Editing a nanobody against archaeal VapC

The starting design is a 119-residue nanobody that sits with all three CDR loops against the tRNA(fMet)-specific endonuclease VapC from Archaea. Every structure and outcome here is a computed prediction, untested by experiment.

The target sequence is: MGKGSERMEKPKIIDTSALYPLVKKMGRQITDIAKELTILDLTWYELGNVLVKAAIREEIKKLGEVAQVWREILSAMKTEKVREIEEVAQLAKKDRLTYYDAAYIYKASKMNLKLITEDQELKNRYPELCISINEL

The starting nanobody is: EVQLVESGGGLVQPGGSLRLSCAASGRGFSYFRIGWFRQAPGQEREFVALINWITGDTDYSDSAKGRFTISRDNAKNTVYLQMNSLKPEDTGVYFCAAISPGSNEPDYWGQGTQVTVSS

Predicted starting complex, target first:
């Protein structure tokens, strides 16, 4: 039996577009669901870039401390690698995705998990595979 | 909504072959897992084969392995079940089914097509 608003019923994969605002919304309560969240190795780099951009815009004053907290949060989640280059590239070409977006879609389908994303193009293209934060 | 229409059933002798077709339509069918289930008289519906439309991955029941092949044709929006070396115990109604992302249970079912394997 889960906690939070409700324990996440099933494991899900999440991309950076949803992860950053979700953690900002939930604060420390993210630890209640972190074990049910899967991210990609790619997500670590994308999140790092988000933090750097926010610091440059002066939205973050103590970048090192904030980054350390985020490292702990990401470490509590399951990280998956996507090495199926041929399959992902073919999906990206077929559906006219960036390779990076295709990696999330492919892995979500491969693991039979829904993808939590705030990317409107992905949600429009894969409406039953993709869900938004509001649907959690 | 996903709509599924099966065809290709019929009467065949033991050792024979049949190819079932499932034409899929509706928004979103192309990211479902699509599969075949069968039901013999007096029995529960049982899993036969499954294909992931996005990845191409397949899965088979023990009774289907080595004899049946599931495949897809994106151009025709169709999933096929090639059934070889048919046995009387393969007799039943074969249903096409679609499983939504994140689920392990079918959400949509076709009407079924009869397969009879008999001398």
């Amino acid at each position: 039996m889960g906690k939070g608003s409700e324990r996440m019923e099933k494991p899900k994969i999440i991309d950076t577009s949803a992860l950053y605002p979700l953690v900002k919304k939930m604060g420390r309560q993210i630890t209640d669901i972190a074990k049910e969240l899967t991210i990609l190795d790619l997500t670590w780099y994308e999140l790092g870039n988000v933090l750097v951009k926010a610091a440059i815009r002066e939205e973050i004053k103590k970048l090192g401390e904030v980054a350390q907290v985020w490292r702990e949060i990401l470490s509590a989640m399951k990280t998956e690698k996507v090495r199926e280059i041929e399959e992902v590239a073919q999906l990206a070409k077929k559906d006219r995705l960036t390779y990076y977006d295709a990696a999330y879609i492919y892995k979500a389908s491969k693991m039979n998990l829904k993808l939590i994303t705030e990317d409107q193009e992905l949600k429009n293209r894969y409406p039953e595979l993709c869900i938004s934060i509001n649907e959690l | 909504e996903v709509q599924l229409v099966e065809s290709g059933g019929g009467l065949v002798q033991p050792g024979g072959s049949l190819r079932l077709s499932c034409a899929a339509s509706g928004r979103g069918f192309s990211y479902f897992r699509i599969g075949w289930f069968r039901q013999a008289p007096g029995q529960e519906r049982e899993f036969v084969a499954l294909i992931n439309w996005i990845t191409g991955d397949t899965d088979y029941s023990d009774s289907a392995k080595g004899r049946f092949t599931i495949s897809r044709d994106n151009a025709k929006n169709t999933v096929y079940l090639q059934m070889n070396s048919l046995k009387p115990e393969d007799t039943g109604v074969y249903f096409c089914a679609a499983i939504s992302p994140g689920s392990n249970e079918p959400d949509y079912w076709g009407q079924g097509t009869q397969v009879t394997v008999s001398s």

Numbering runs sequentially along each chain, without an antibody scheme. CDR2 lies on the target's helical residues L91, Y106, S109 and K110. CDR1 and CDR3 meet target loops around N112 and from Y126 to L129. Each step edits the running best, initially this design.

Carrying R33→I, the modelled complex appears less stable than the running best. In CDR1, R33 rests against the target's N112, which isoleucine hardly reaches. A long, polar side chain probably suits this exposed amide better. The edit is dropped.

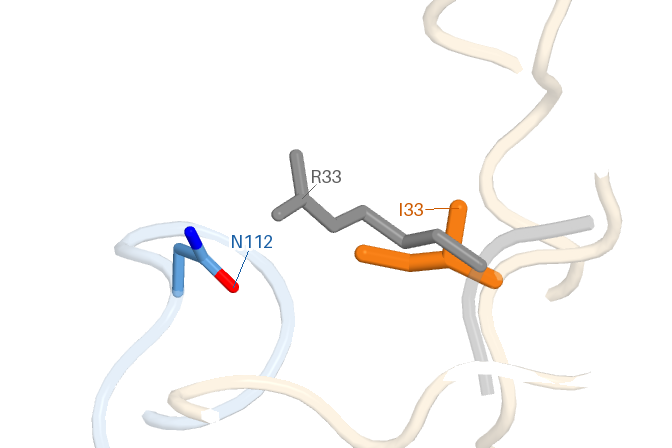
R33→I beside the target's N112, with the old side chain gray, the new one orange and target residues blue. The close-ups each come from a single predicted structure, whose polar contacts are dashed; the text goes by what most predictions agree on, which may be fewer bonds.

Taken as a pair, F32→D/T55→S is predicted to disfavor binding strongly. F32 in CDR1 leans on the target's E128, and T55 in CDR2 on its Y106, S109 and K110. The variant has no reliable pose and is discarded. Aspartate may repel E128, and serine lacks threonine's methyl, but the effects cannot be separated.

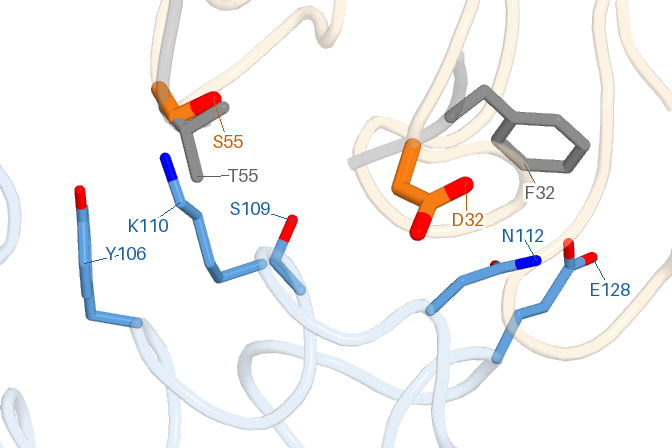
F32→D/T55→S laid onto the earlier pose, near the target's Y106, S109, K110 and E128.

For R33→Y/S103→R, the predicted effect on binding is very unfavorable. R33 and the backbone of S103 in CDR3 both meet the target's N112, and the variant cannot be placed with confidence. Either new side chain might crowd that spot. Neither is kept.

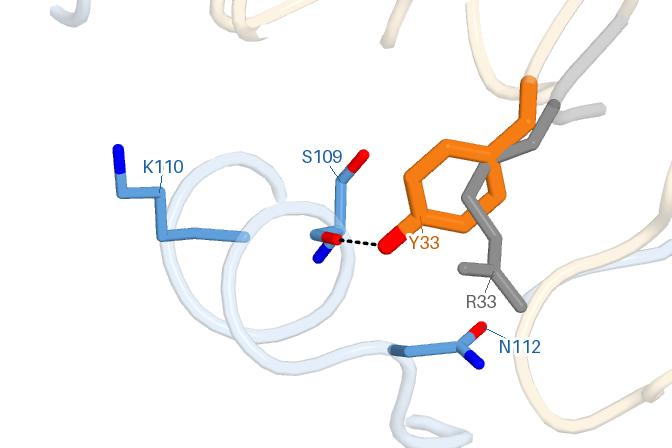
R33→Y near the target's S109, K110 and N112.

The binder is changed by I54→V/D57→N, and a large impairment of binding is predicted. In CDR2, I54 covers the target's L91 and S109, while D57 forms a salt bridge with its K110. No dependable pose emerges. Lost hydrophobic bulk or lost charge could be responsible, and both edits are dropped.

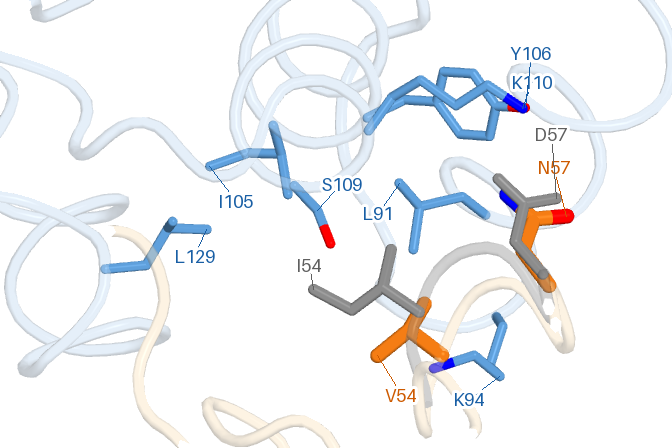
I54→V/D57→N laid onto the earlier pose, among target residues including L91, S109 and K110.

Against the target, the Y31→D form is predicted to perform far worse than the running best. Y31 in CDR1 lies against the target's Y126 and E128 and hydrogen-bonds to the E128 backbone. With aspartate, the pose becomes uncertain, plausibly because a broad ring gives way to a small acid beside another acid. Tyrosine stays.

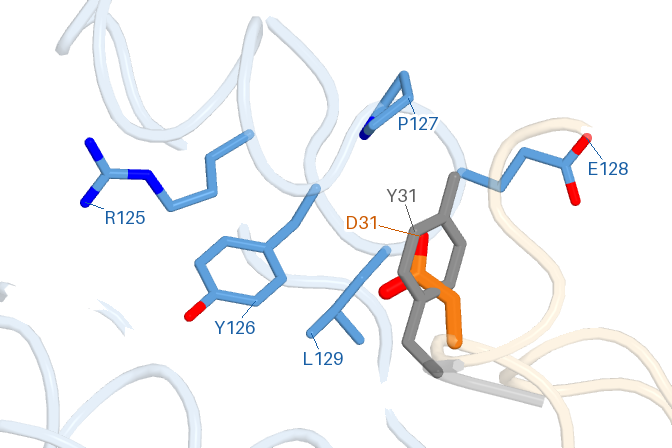
Y31→D laid onto the earlier pose, beside target residues R125 to L129.

With G28→S, the modelled complex appears more stable than the running best. Neither residue at this CDR1 position touches the target consistently at this stage, so contacts do not explain the gain. Serine may restrain a loop that glycine leaves flexible. The edit is carried forward.

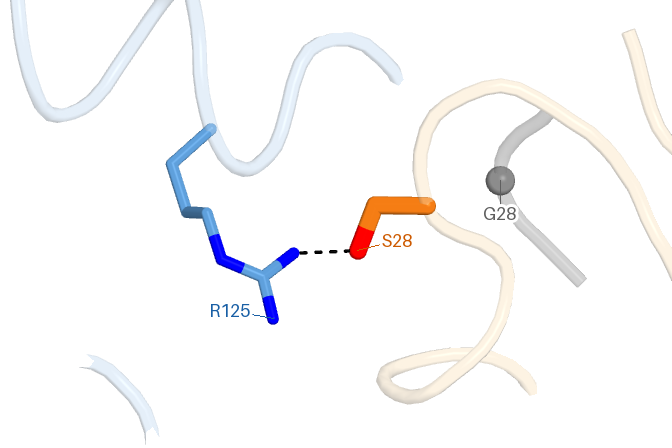
G28→S near the target's R125.

Together, S103→N/D107→S is predicted to favor binding. In CDR3, N103 keeps the backbone hydrogen bond to the target's N112, and position 107 makes no lasting contact before or after. The binder's Y108 now settles against the target's E128, and T55 against its S109. Removing an acid might ease the approach to E128, though neither edit can be credited alone. Both join the running best.

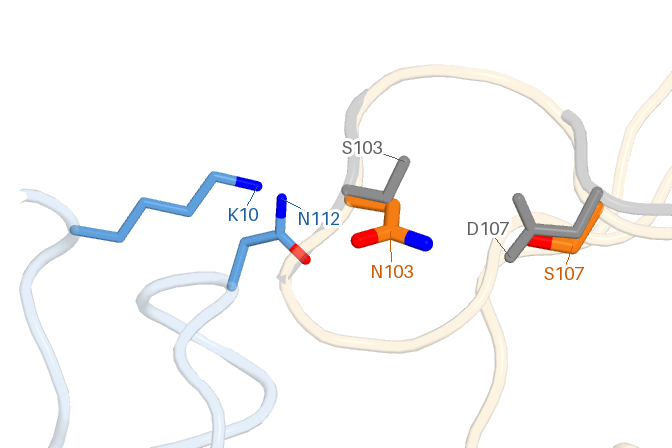
S103→N/D107→S with the target's K10 and N112.

The computed verdict on I54→T/N103→Y is strongly unfavorable for binding. I54 by now touches the target's L91, Y106 and S109, and N103 bonds to its N112. The variant lacks a trustworthy pose and is set aside. Threonine may be too polar for that helical patch, or tyrosine too bulky beside N112.

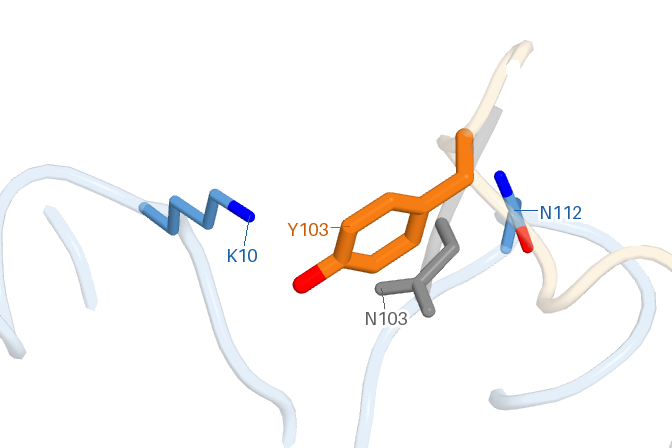
N103→Y laid onto the earlier pose, near the target's K10 and N112.

Next comes T55→Y/N104→Q, and what follows is a severe predicted impairment of binding. T55 fits against the target's Y106, S109 and K110, and N104 in CDR3 hydrogen-bonds to its N112. Both replacements are larger and could disturb a close fit, but without a reliable pose this is conjecture. Neither is retained.

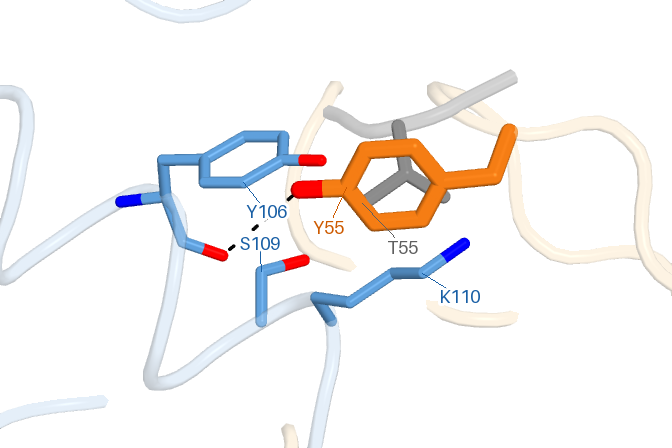
T55→Y against the target's Y106, S109 and K110.

The N52→Q form is predicted to bind far less well than the running best. N52 in CDR2 hydrogen-bonds to both the backbone and the side chain of the target's S109. Glutamine keeps only the backbone bond, and the binder's T55 also loses touch with S109. Since the amide group is unchanged, its distance from the main chain seems to matter. Asparagine stays.

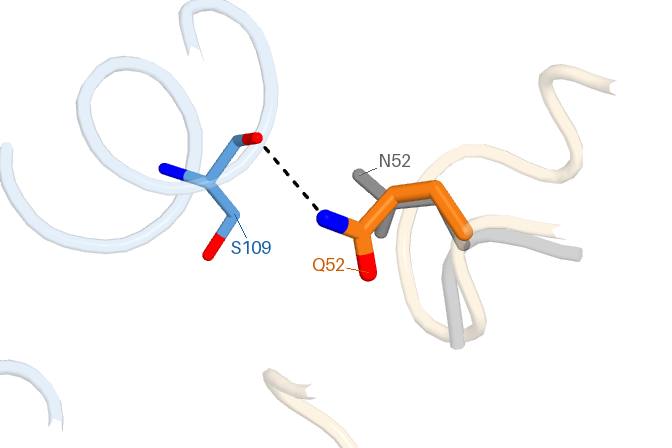
N52→Q beside the target's S109.

Carrying I54→A, the modelled complex appears less stable than the running best. Alanine still touches the target's Y106 but loses L91 and S109. The binder's S28 and S30 gain hydrogen bonds to the target's D95, and Y31 to its S109, while N103 and N104 let go of its N112. This suggests that isoleucine's bulk helps seat the whole nanobody. The edit is dropped.

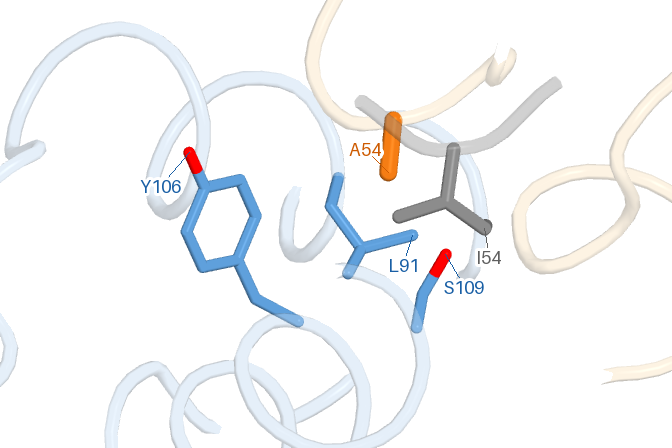
I54→A with the target's L91, Y106 and S109.

Taken on its own, Y31→F is predicted to disfavor binding strongly. The ring still lies on the target's Y126 and E128 and trades L129 for P127, but the hydrogen bond to the E128 backbone disappears. The binder's I54, P101 and Y108 lose contacts too. The missing hydroxyl probably anchors the ring, and tyrosine remains.

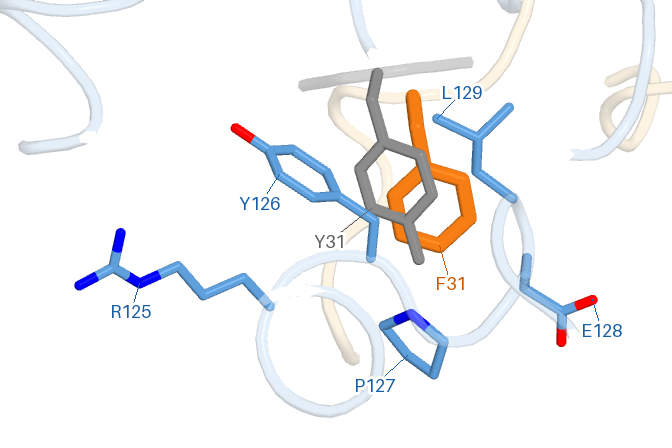
Y31→F beside target residues R125 to L129.

For Y31→D/P101→S, the binding prediction is very unfavorable. D31 hydrogen-bonds to the target's backbone at E128 and L129 but no longer packs against L129. In CDR3, S101 gains a bond to the target's L113 backbone and gives up proline's contact with E128. The binder's N52 also loses its bond to the target's S109 backbone. New polar contacts apparently fail to compensate, and the pair is discarded.

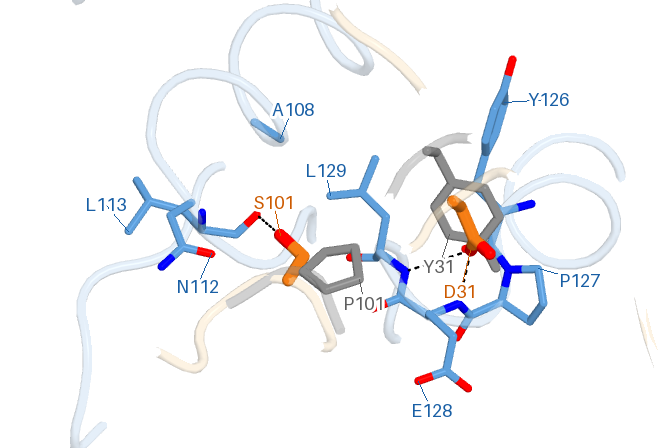
Y31→D/P101→S among target residues including L113, Y126, E128 and L129.

The binder is changed by F32→H, and enhanced binding is predicted. Histidine keeps a ring against the target's E128 and adds a hydrogen bond to it. A ring that can donate to a carboxylate likely suits this spot, even though the binder's T55 and P101 lose contact with the target's S109 and K114, respectively. H32 enters the running best.

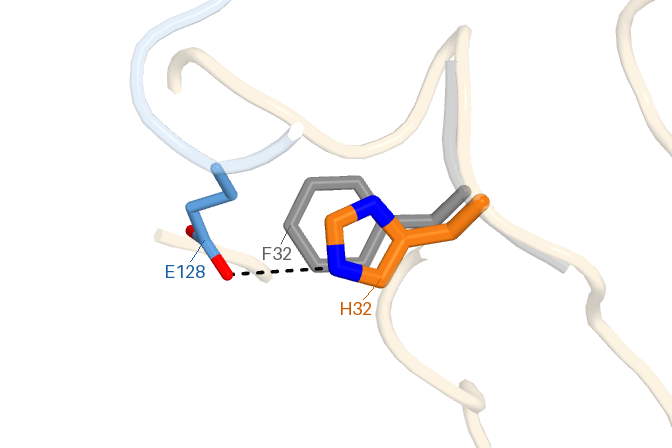
F32→H beside the target's E128.

Against the target, the Y31→Q form is predicted to perform worse than the running best. Glutamine touches the target's Y126 and E128 and bonds to the backbone at E128 and L129. However, packing on L129 is lost, and the binder's H32 and Y108 no longer rest on E128. Hydrogen bonding without the ring seems insufficient, so the edit is dropped.

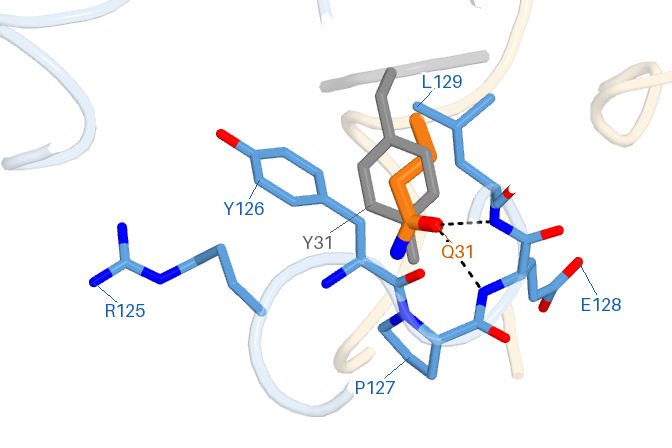
Y31→Q beside target residues R125 to L129.

With S100→P, the modelled complex appears about as stable as the running best. S100 in CDR3 hydrogen-bonds to the target's E128, which proline only grazes. The binder's S28, H32 and P101 also lose contacts with E128, while P101 and N103 gain bonds to the target's K114. The exchange may roughly balance, and serine is retained.

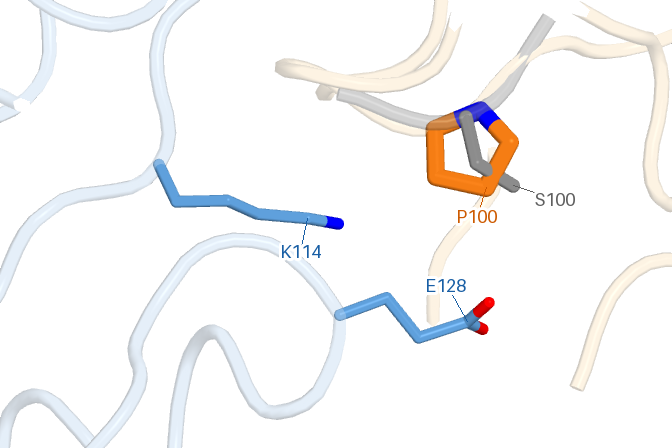
S100→P with the target's K114 and E128.

Tried alone again, now beside H32, Y31→F is predicted to disfavor binding strongly. The bond to the target's E128 backbone vanishes, as do the ring's contact with L129 and the packing of the binder's Y108 on E128. Tyrosine stays, and the variants at position 31 together suggest that both ring and hydroxyl matter.

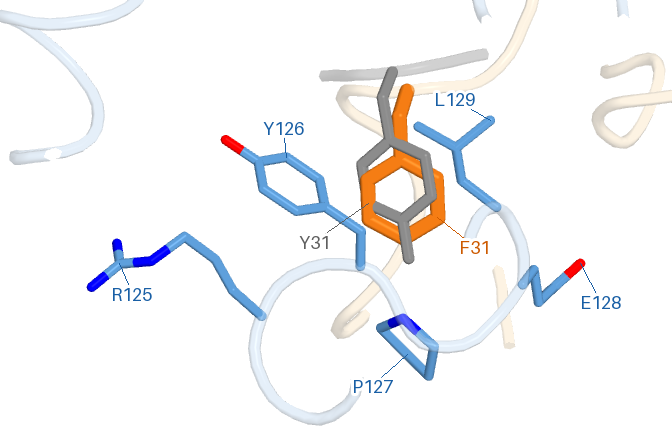
Y31→F in the H32 design, beside target residues R125 to L129.

The overall best design carries G28→S/F32→H/S103→N/D107→S. It is predicted to bind far better than the start, with a confidently modelled interface in which S28 now also bonds to the target's E128.

Its sequence is: EVQLVESGGGLVQPGGSLRLSCAASGRSFSYHRIGWFRQAPGQEREFVALINWITGDTDYSDSAKGRFTISRDNAKNTVYLQMNSLKPEDTGVYFCAAISPGNNEPSYWGQGTQVTVSS

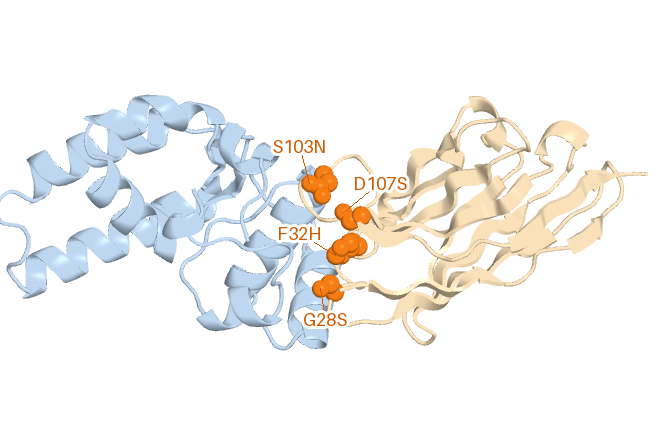
The final complex, with the target pale blue, the binder pale orange and side chains that differ from the start as orange spheres.

The predictions favor a binder that surrounds the target's E128 with hydrogen-bond donors and rings, here S28, H32, S100 and Y108, with tyrosine at 31 spanning the target's Y126, E128 and L129. On the helical patch around the target's Y106 and S109, they favor asparagine at binder position 52 and a bulky hydrophobic residue at 54. The binder's T55 and D57 meet the target's K110, and its residues 102 to 104 bond to N112, though edits at these positions were only tried in pairs. The predictions argue against an acid or a missing ring or hydroxyl at 31, a longer amide at 52, a small residue at 54, and isoleucine in place of R33.